Target, a methyl transferase-like protein: MALGDVGVFHRFARLYDRAMYAADPTTLTAGLDLAERPVERVLDVGGGTGRASRALDVPQSVVLDAARGMLREARGHGLETVQGDAARLPVADQSIDAVLVVDALHHMADADGVVAAAYRALRPGGALVIREFDPTTLRGRGLVAAERLVGFDSRFLAADALADRMAAGGFRASVPDRGFGYTVAGVKPAGTGEEGAPAESADGTTDGARDAEGTADDSRHADAPSNQ

Starting design, an 83-residue minibinder: SFFSEEEIDDQLDNFDDALDNNDDVAELAKELKADFEEENLLDPDILRAKVAEAYAKANGGEPISEDVLDSLVAIMLKMVDRV

In silico complex, binder last:
């Protein structure tokens, strides 16, 4: 007997979700191209079986997901994986070049926490690229209906609302693609300080959201707008 | 209905592309078809009753509207038929 309630309609909702917006690598590439540093290390948050990671040509992509079964399949595709919570990324501060959240944010209870965790994990100039579905479109209404059919507590955001949350999290946000499926990309500002680069590394209590760029200007000095 | 025929056709075209180009979709689709066969959901009357029952259960007894029910049943049967 199946464990618990493997419902046929749960499988339908998952299939509908994945099939109605089959990956378009050009929209992920457009978001990643906004990064202001080379993108060599990518964290695919909520990446499931690694569909987004497999669509990209980057030197290293790691799939993070809470579901062990999804990660086993991702490893079957040759991907590196880590089990974890999207709002508490198990990576050092400022250690990765891009974070992807593809078709996954609406299942996460703490969207702002995910944005904040991504900001801490990203190197200056790195990018957070999120793809989601706009619940106000005709197709989005269908997706909401399919998820209500199975009782998911999904939290869909329209593109500008998500961009605003990313901006509140410290990113320079833009919306390179709009529609039923949309992409929001946020770039972590490079430091503006002219002083020392921040100490990076794992000492996570730095004010990583604002790295110690020390900020570049010559009339205000060093210590106030610069990171410490 | 909730979706027009054109909107359903567009969704099925996307589904066909996903079946051809996405292993995850292809695997889920095979599993869904097997479930439909096992539970006799290829019969539209049985499927319709099951969808209505599942919706009400998931939504605190709120009945699904006939428009939404029609569209979900049509999409499900057409998706499974393509697998």
């Amino acid at each position: 007997m199946a464990l618990g309630d493997v419902g046929v309609f749960h499988r339908f909702a998952r299939l509908y979700d994945r099939a109605m917006y089959a990956a378009d690598p050009t929209t992920l590439t457009a978001g990643l191209d906004l990064a202001e540093r080379p993108v060599e290390r990518v964290l695919d948050v909520g990446g499931g079986t690694g569909r987004a990671s497999r669509a990209l040509d980057v030197p290293q992509s790691v799939v993070l997901d809470a579901a062990r079964g999804m990660l086993r399949e991702a490893r079957g595709h040759g991907l590196e994986t880590v089990q974890g919570d999207a709002a508490r990324l198990p990576v050092a501060d400022q250690s990765i070049d891009a974070v992807l959240v593809v078709d996954a944010l609406h299942h996460m209870a703490d969207a702002d926490g995910v944005v904040a965790a991504a900001y801490r994990a990203l190197r200056p100039g790195g990018a957070l690229v999120i793809r989601e579905f706009d619940p106000t479109t005709l197709r989005g209404r269908g997706l909401v209906a399919a998820e209500r059919l199975v009782g998911f507590d999904s939290r869909f955001l329209a593109a500008d609302a998500l961009a605003d949350r990313m901006a509140a999290g410290g990113f320079r946000a833009s919306v390179p693609d709009r529609g039923f499926g949309y992409t929001v990309a946020g770039v972590k500002p490079a430091g503006t300080g002219e002083e020392g680069a921040p100490a990076e590394s794992a000492d996570g209590t730095t004010d990583g959201a604002r790295d110690a760029e020390g900020t570049a200007d010559d009339s205000r000095h060093a210590d106030a707008p610069s990171n410490q | 209905s909730f979706f027009s025929e054109e909107e359903i056709d567009d969704q099925l075209d996307n589904f066909d592309d996903a079946l051809d180009n996405n292993d995850d979709v292809a695997e889920l689709a095979k599993e869904l078809k097997a479930d439909f066969e096992e539970e006799n959901l290829l019969d539209p009357d049985i499927l319709r009753a099951k969808v209505a029952e599942a919706y009400a259960k998931a939504n605190g007894g709120e009945p699904i509207s006939e428009d939404v029910l029609d569209s979900l049943v049509a999409i499900m049967l057409k998706m499974v038929d393509r697998v």

The site was largely helical. On the target, V8, F9, F12, L15, Y16, A19 and M20 formed a hydrophobic stretch bordered by R11, R14 and R18, and a second stretch ran from L138 to V150. All structures and binding changes described here were computed, and none was observed experimentally.

## Variant 1: F2Y/F15L/D35E/V51F

Binder F2 lay against target R141 and G142, and binder F15 against target L15, A19 and M20. Binder D35 touched target V8 and paired with R11, while binder V51 met target F9. Predicted binding was reduced. The variant could not be placed reliably on the target, so no single mutation could be blamed.

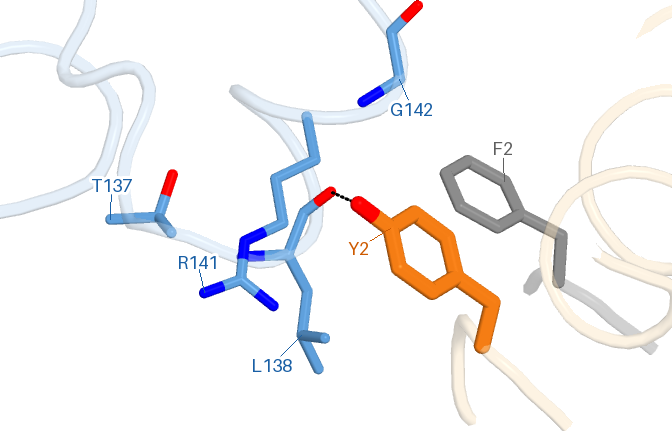
F2Y is shown near target L138, R141 and G142, with the old side chain gray, the new one orange and target residues blue. Each close-up shows one of several predicted models, with close polar atoms joined by dashes; the text counts only contacts that most of the models share.

## Variant 2: N14W/K50W/Y55M/N59W

Binder N14 only grazed the target, K50 rested on target F9, Y55 covered target R148 and L149, and N59 hydrogen-bonded to target R148. Predicted binding was greatly reduced, and the binder's position became uncertain. Three tryptophans may have been too bulky, but losing the hydrogen-bonding asparagine could also have mattered.

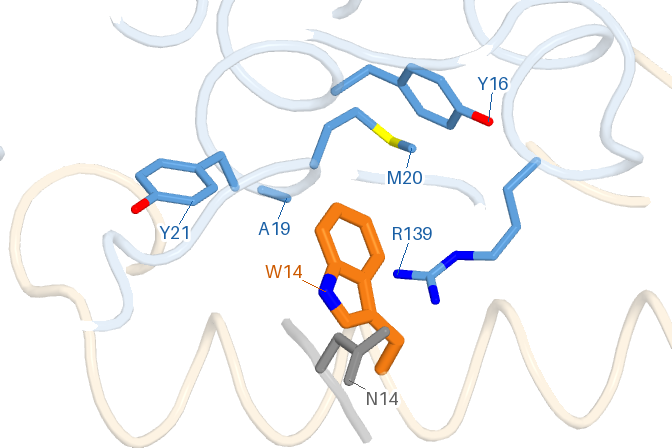
N14W is shown near target A19, M20 and R139.

## Variant 3: A49E

A49, in the binder's third helix, had no lasting contact with the target. The mutation left predicted binding essentially unchanged. Glutamate found no steady partner either, as expected away from the interface.

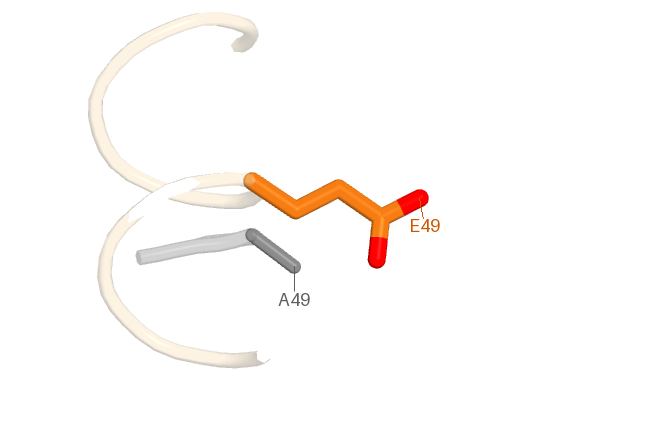
A49E is shown with no target residue close enough to draw.

## Variant 4: E7V/V51Y/V68A/M76H

Binder E7 touched target L138, V68 brushed target A145, and V51 and M76 both met target F9, with M76 also reaching F12. The variant had reduced predicted binding and no dependable pose. An aromatic residue at binder position 51 might have crowded target F9, and histidine at 76 might have been too polar, but neither was tested alone.

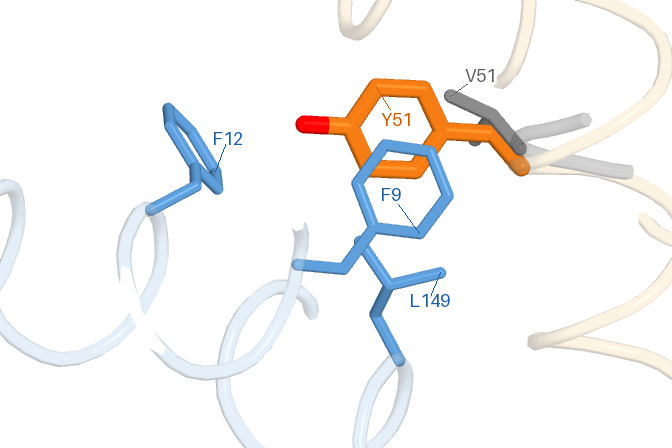
V51Y is shown near target F9, F12 and L149, with the variant laid onto the earlier design's pose.

## Variant 5: F2H/E31H/L72F/I75A

Binder F2 contacted target R141 and G142, and E31 formed a salt bridge with target R11. Binder L72 and I75 sat against target F12, with I75 also touching Y16. Together the mutations reduced predicted binding.

Binder F72 added contacts with target A146 and L149, but H2 lost its hold, H31 lacked the salt bridge and A75 scarcely reached the target. Binder Q11 also lost its hydrogen bond to target Y16. These losses probably outweighed the gains.

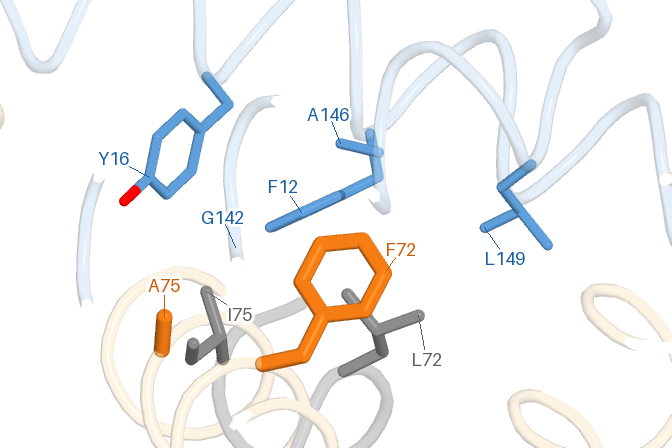
L72F and I75A are shown near target F12, Y16, A146 and L149.

## Variant 6: D23S

Binder D23 made only glancing contact with target H77. Predicted binding stayed about level. Serine made no steady contact, and a few interactions elsewhere dropped out without evident cost, including the salt bridge from binder D10 to target R139.

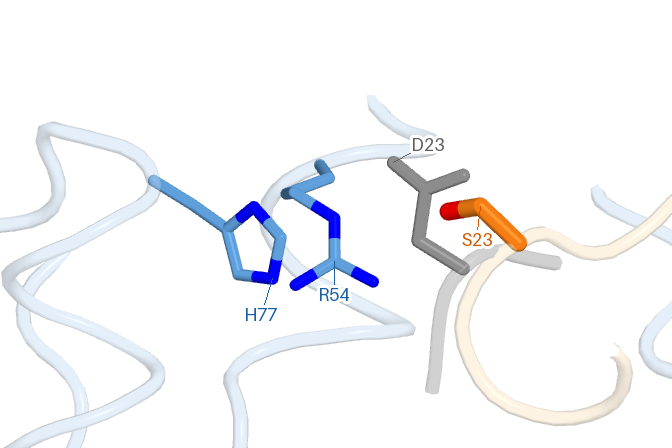
D23S is shown near target R54 and H77.

## Variant 7: K50R

Binder K50 leaned on the ring of target F9. There was no appreciable change in predicted binding. Arginine kept that contact, probably because both side chains offer a long nonpolar stem. The starting sequence remained the best design so far.

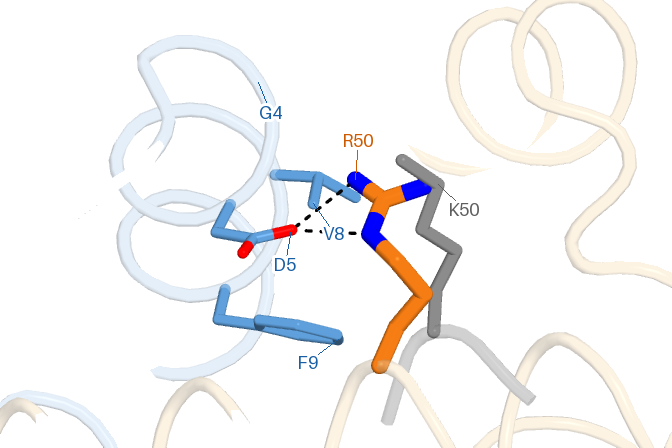
K50R is shown near target D5, V8 and F9.

## Variant 8: N14P/F15Y/L28E/A54N

Binder N14 skimmed target A19, M20 and R139, and binder F15 covered target L15, A19 and M20. Binder L28 lay along target R14, L15 and R18, and A54 touched target F9. Predicted binding improved, and all four mutations were carried forward in the best design so far.

Binder E28 formed salt bridges with target R11 and R14 while still touching target L15. Glutamate plausibly suited this spot because its stem could pack while its tip met the arginines. Binder N54 kept the contact with target F9 and hydrogen-bonded to the backbone of target L149. Binder P14 settled against target R139, and Y15 stayed on target L15. Binder D24 also moved away from the like charge of target E73. Credit could not be divided among the mutations.

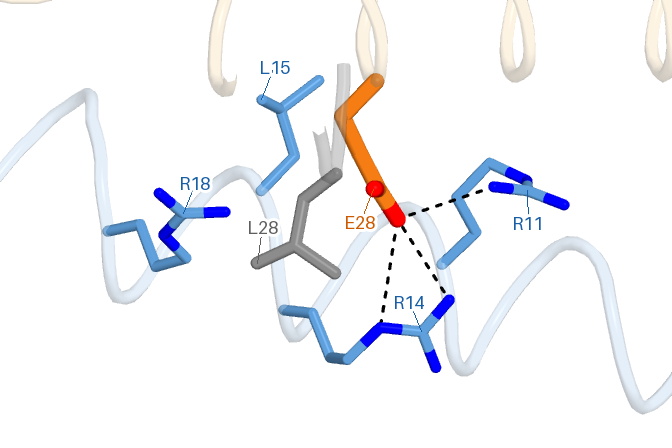
L28E is shown near target R11, R14, L15 and R18.

## Variant 9: M76V

M76, in the binder's fourth helix, spanned target F9 and F12. Shortening it reduced predicted binding. Valine reached only F12, and elsewhere binder E28 lost target R11 and binder L41 lost target V8. Methionine's length was probably needed to fill the space between the two rings.

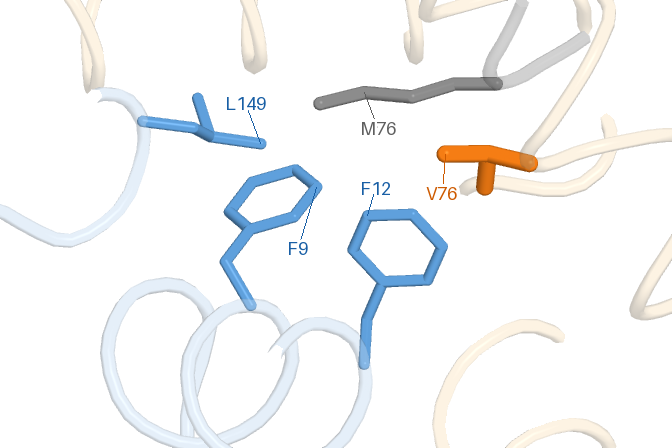
M76V is shown near target F9, F12 and L149.

## Variant 10: L47M

Binder L47 was another neighbor of target F9. Predicted binding was much the same with methionine, which kept the contact and apparently served as an equivalent hydrophobe. The salt bridge from binder E28 to target R11 disappeared here too, so its loss alone was unlikely to explain the result for M76V.

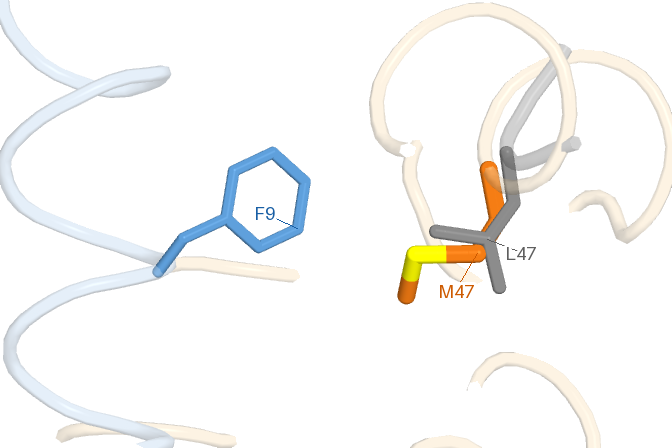
L47M is shown beside target F9.

## Variant 11: E38D

E38, in the binder's second helix, did not consistently touch the target. The mutation made no real difference to predicted binding. Aspartate kept the charge and likewise stayed out of the interface.

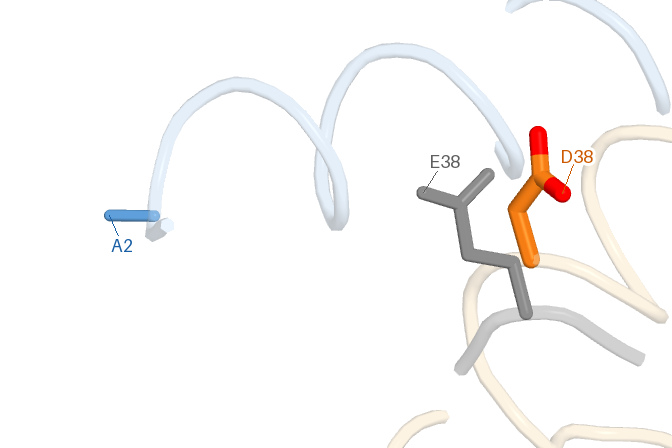
E38D is shown near target A2.

## Variant 12: P14V

P14, in the binder's first helix, rested against target R139. Valine improved predicted binding, making this variant the best design so far.

Binder V14 retained target R139 and added M20. Elsewhere, binder E7 gained a salt bridge with target R141, and binder V25 and A29 met target R18 and L15, respectively. The likely benefit was a compact hydrophobe reaching the methionine, perhaps helped by restoring the helical backbone hydrogen bond that proline cannot donate.

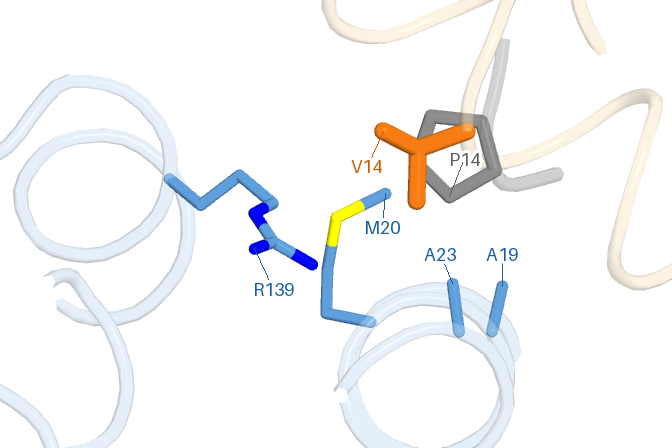
P14V is shown near target A19, M20 and R139.

## Variant 13: A58S

Binder A58 sat against target V150. Predicted binding was about unchanged, and the mutation was not kept. Serine preserved the contact and hydrogen-bonded to the backbone of target L149, but that bond may only have repaid the cost of taking its hydroxyl out of water.

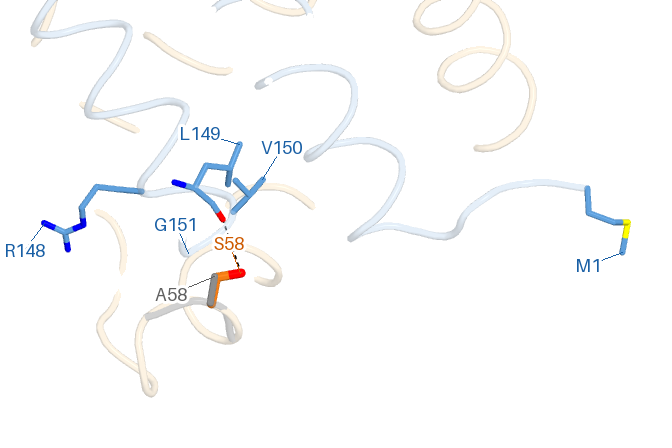
A58S is shown near target L149, V150 and G151.

## Variant 14: Q11L

Binder Q11 hydrogen-bonded to target Y16 and touched L138. Predicted binding improved with leucine, and the variant became the best design so far.

Binder L11 gave up the hydrogen bond and nestled among target M20, L138 and R139, although binder M79 lost contact with target Y16. Burying nonpolar surface in this patch was apparently worth more than the polar interaction.

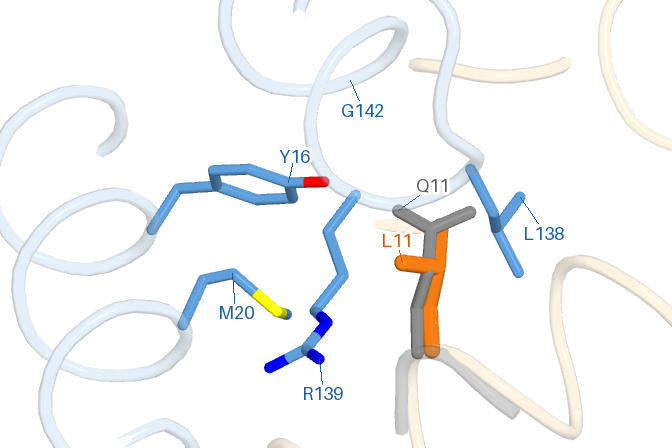
Q11L is shown near target Y16, M20, L138 and R139.

## Variant 15: D10T/V14W/L32I/A58Q

Binder D10 barely reached target L138, V14 met target M20 and R139, and A58 touched target V150. Binder L32 was surrounded by target V8, R11, F12 and L15. This combination reduced predicted binding and was not kept.

Binder T10 and W14 both packed against target L138, and Q58 added target L149. However, binder I32 lost target V8 and F12, and binder E28 lost its salt bridge to target R14. Isoleucine's branch near the backbone may have fitted this central spot poorly, though the mutation was never isolated.

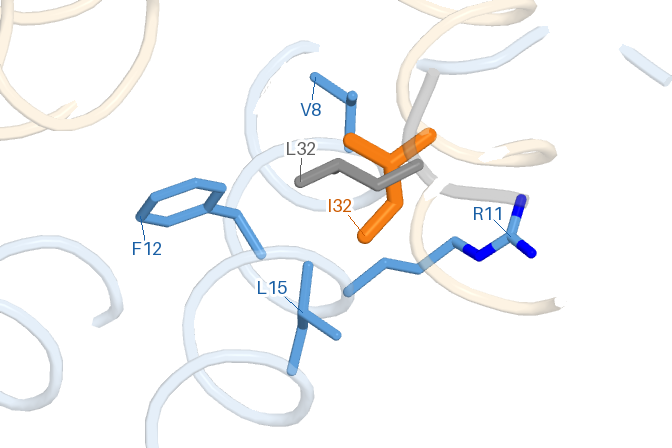
L32I is shown near target V8, R11, F12 and L15.

## The final design

The best design overall came from variant 14: SFFSEEEIDDLLDVYDDALDNNDDVAEEAKELKADFEEENLLDPDILRAKVAENYAKANGGEPISEDVLDSLVAIMLKMVDRV

It differed from the start by Q11L/N14V/F15Y/L28E/A54N. Its predicted binding was greatly improved, and its interface was modelled with confidence.

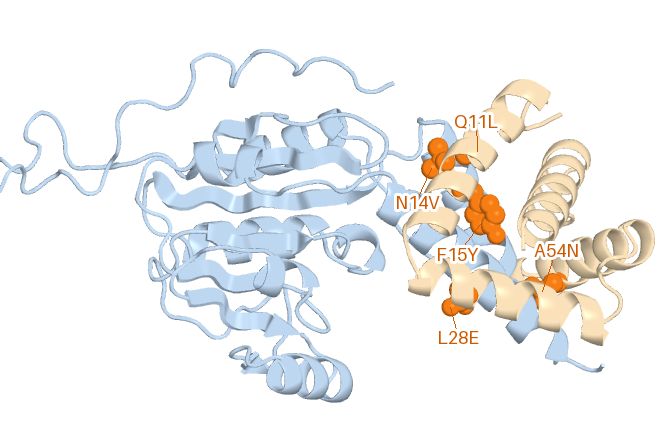
The final complex is shown with the target pale blue, the binder pale orange and side chains that differ from the start as orange spheres.

## What the predictions favor

The predictions favored a hydrophobic core around target V8, F9, F12 and L15, supplied by binder L32, F36, L47, V51, L72, I75, M76 and M79. Position 76 did better with long methionine than with valine, while 47 accepted leucine or methionine. The clearest individual gains came from aliphatic residues at binder positions 11 and 14, facing target M20, L138 and R139.

The rim of the favored design was polar. Binder E28, E31 and D35 paired with the target's R11, R14 and R18 cluster, and binder E7 with target R141. Binder N54, Y55, N59 and E62 engaged target R148 and the L149 backbone. These roles were inferred from contacts rather than isolated mutations.

The predictions argued against shortening binder M76 and, less firmly, against aromatics at 51, tryptophan at 14, isoleucine at 32 and alanine at 75, each tried only alongside other mutations. The single changes at binder positions 23, 38, 49, 50 and 58 offered no predicted gain.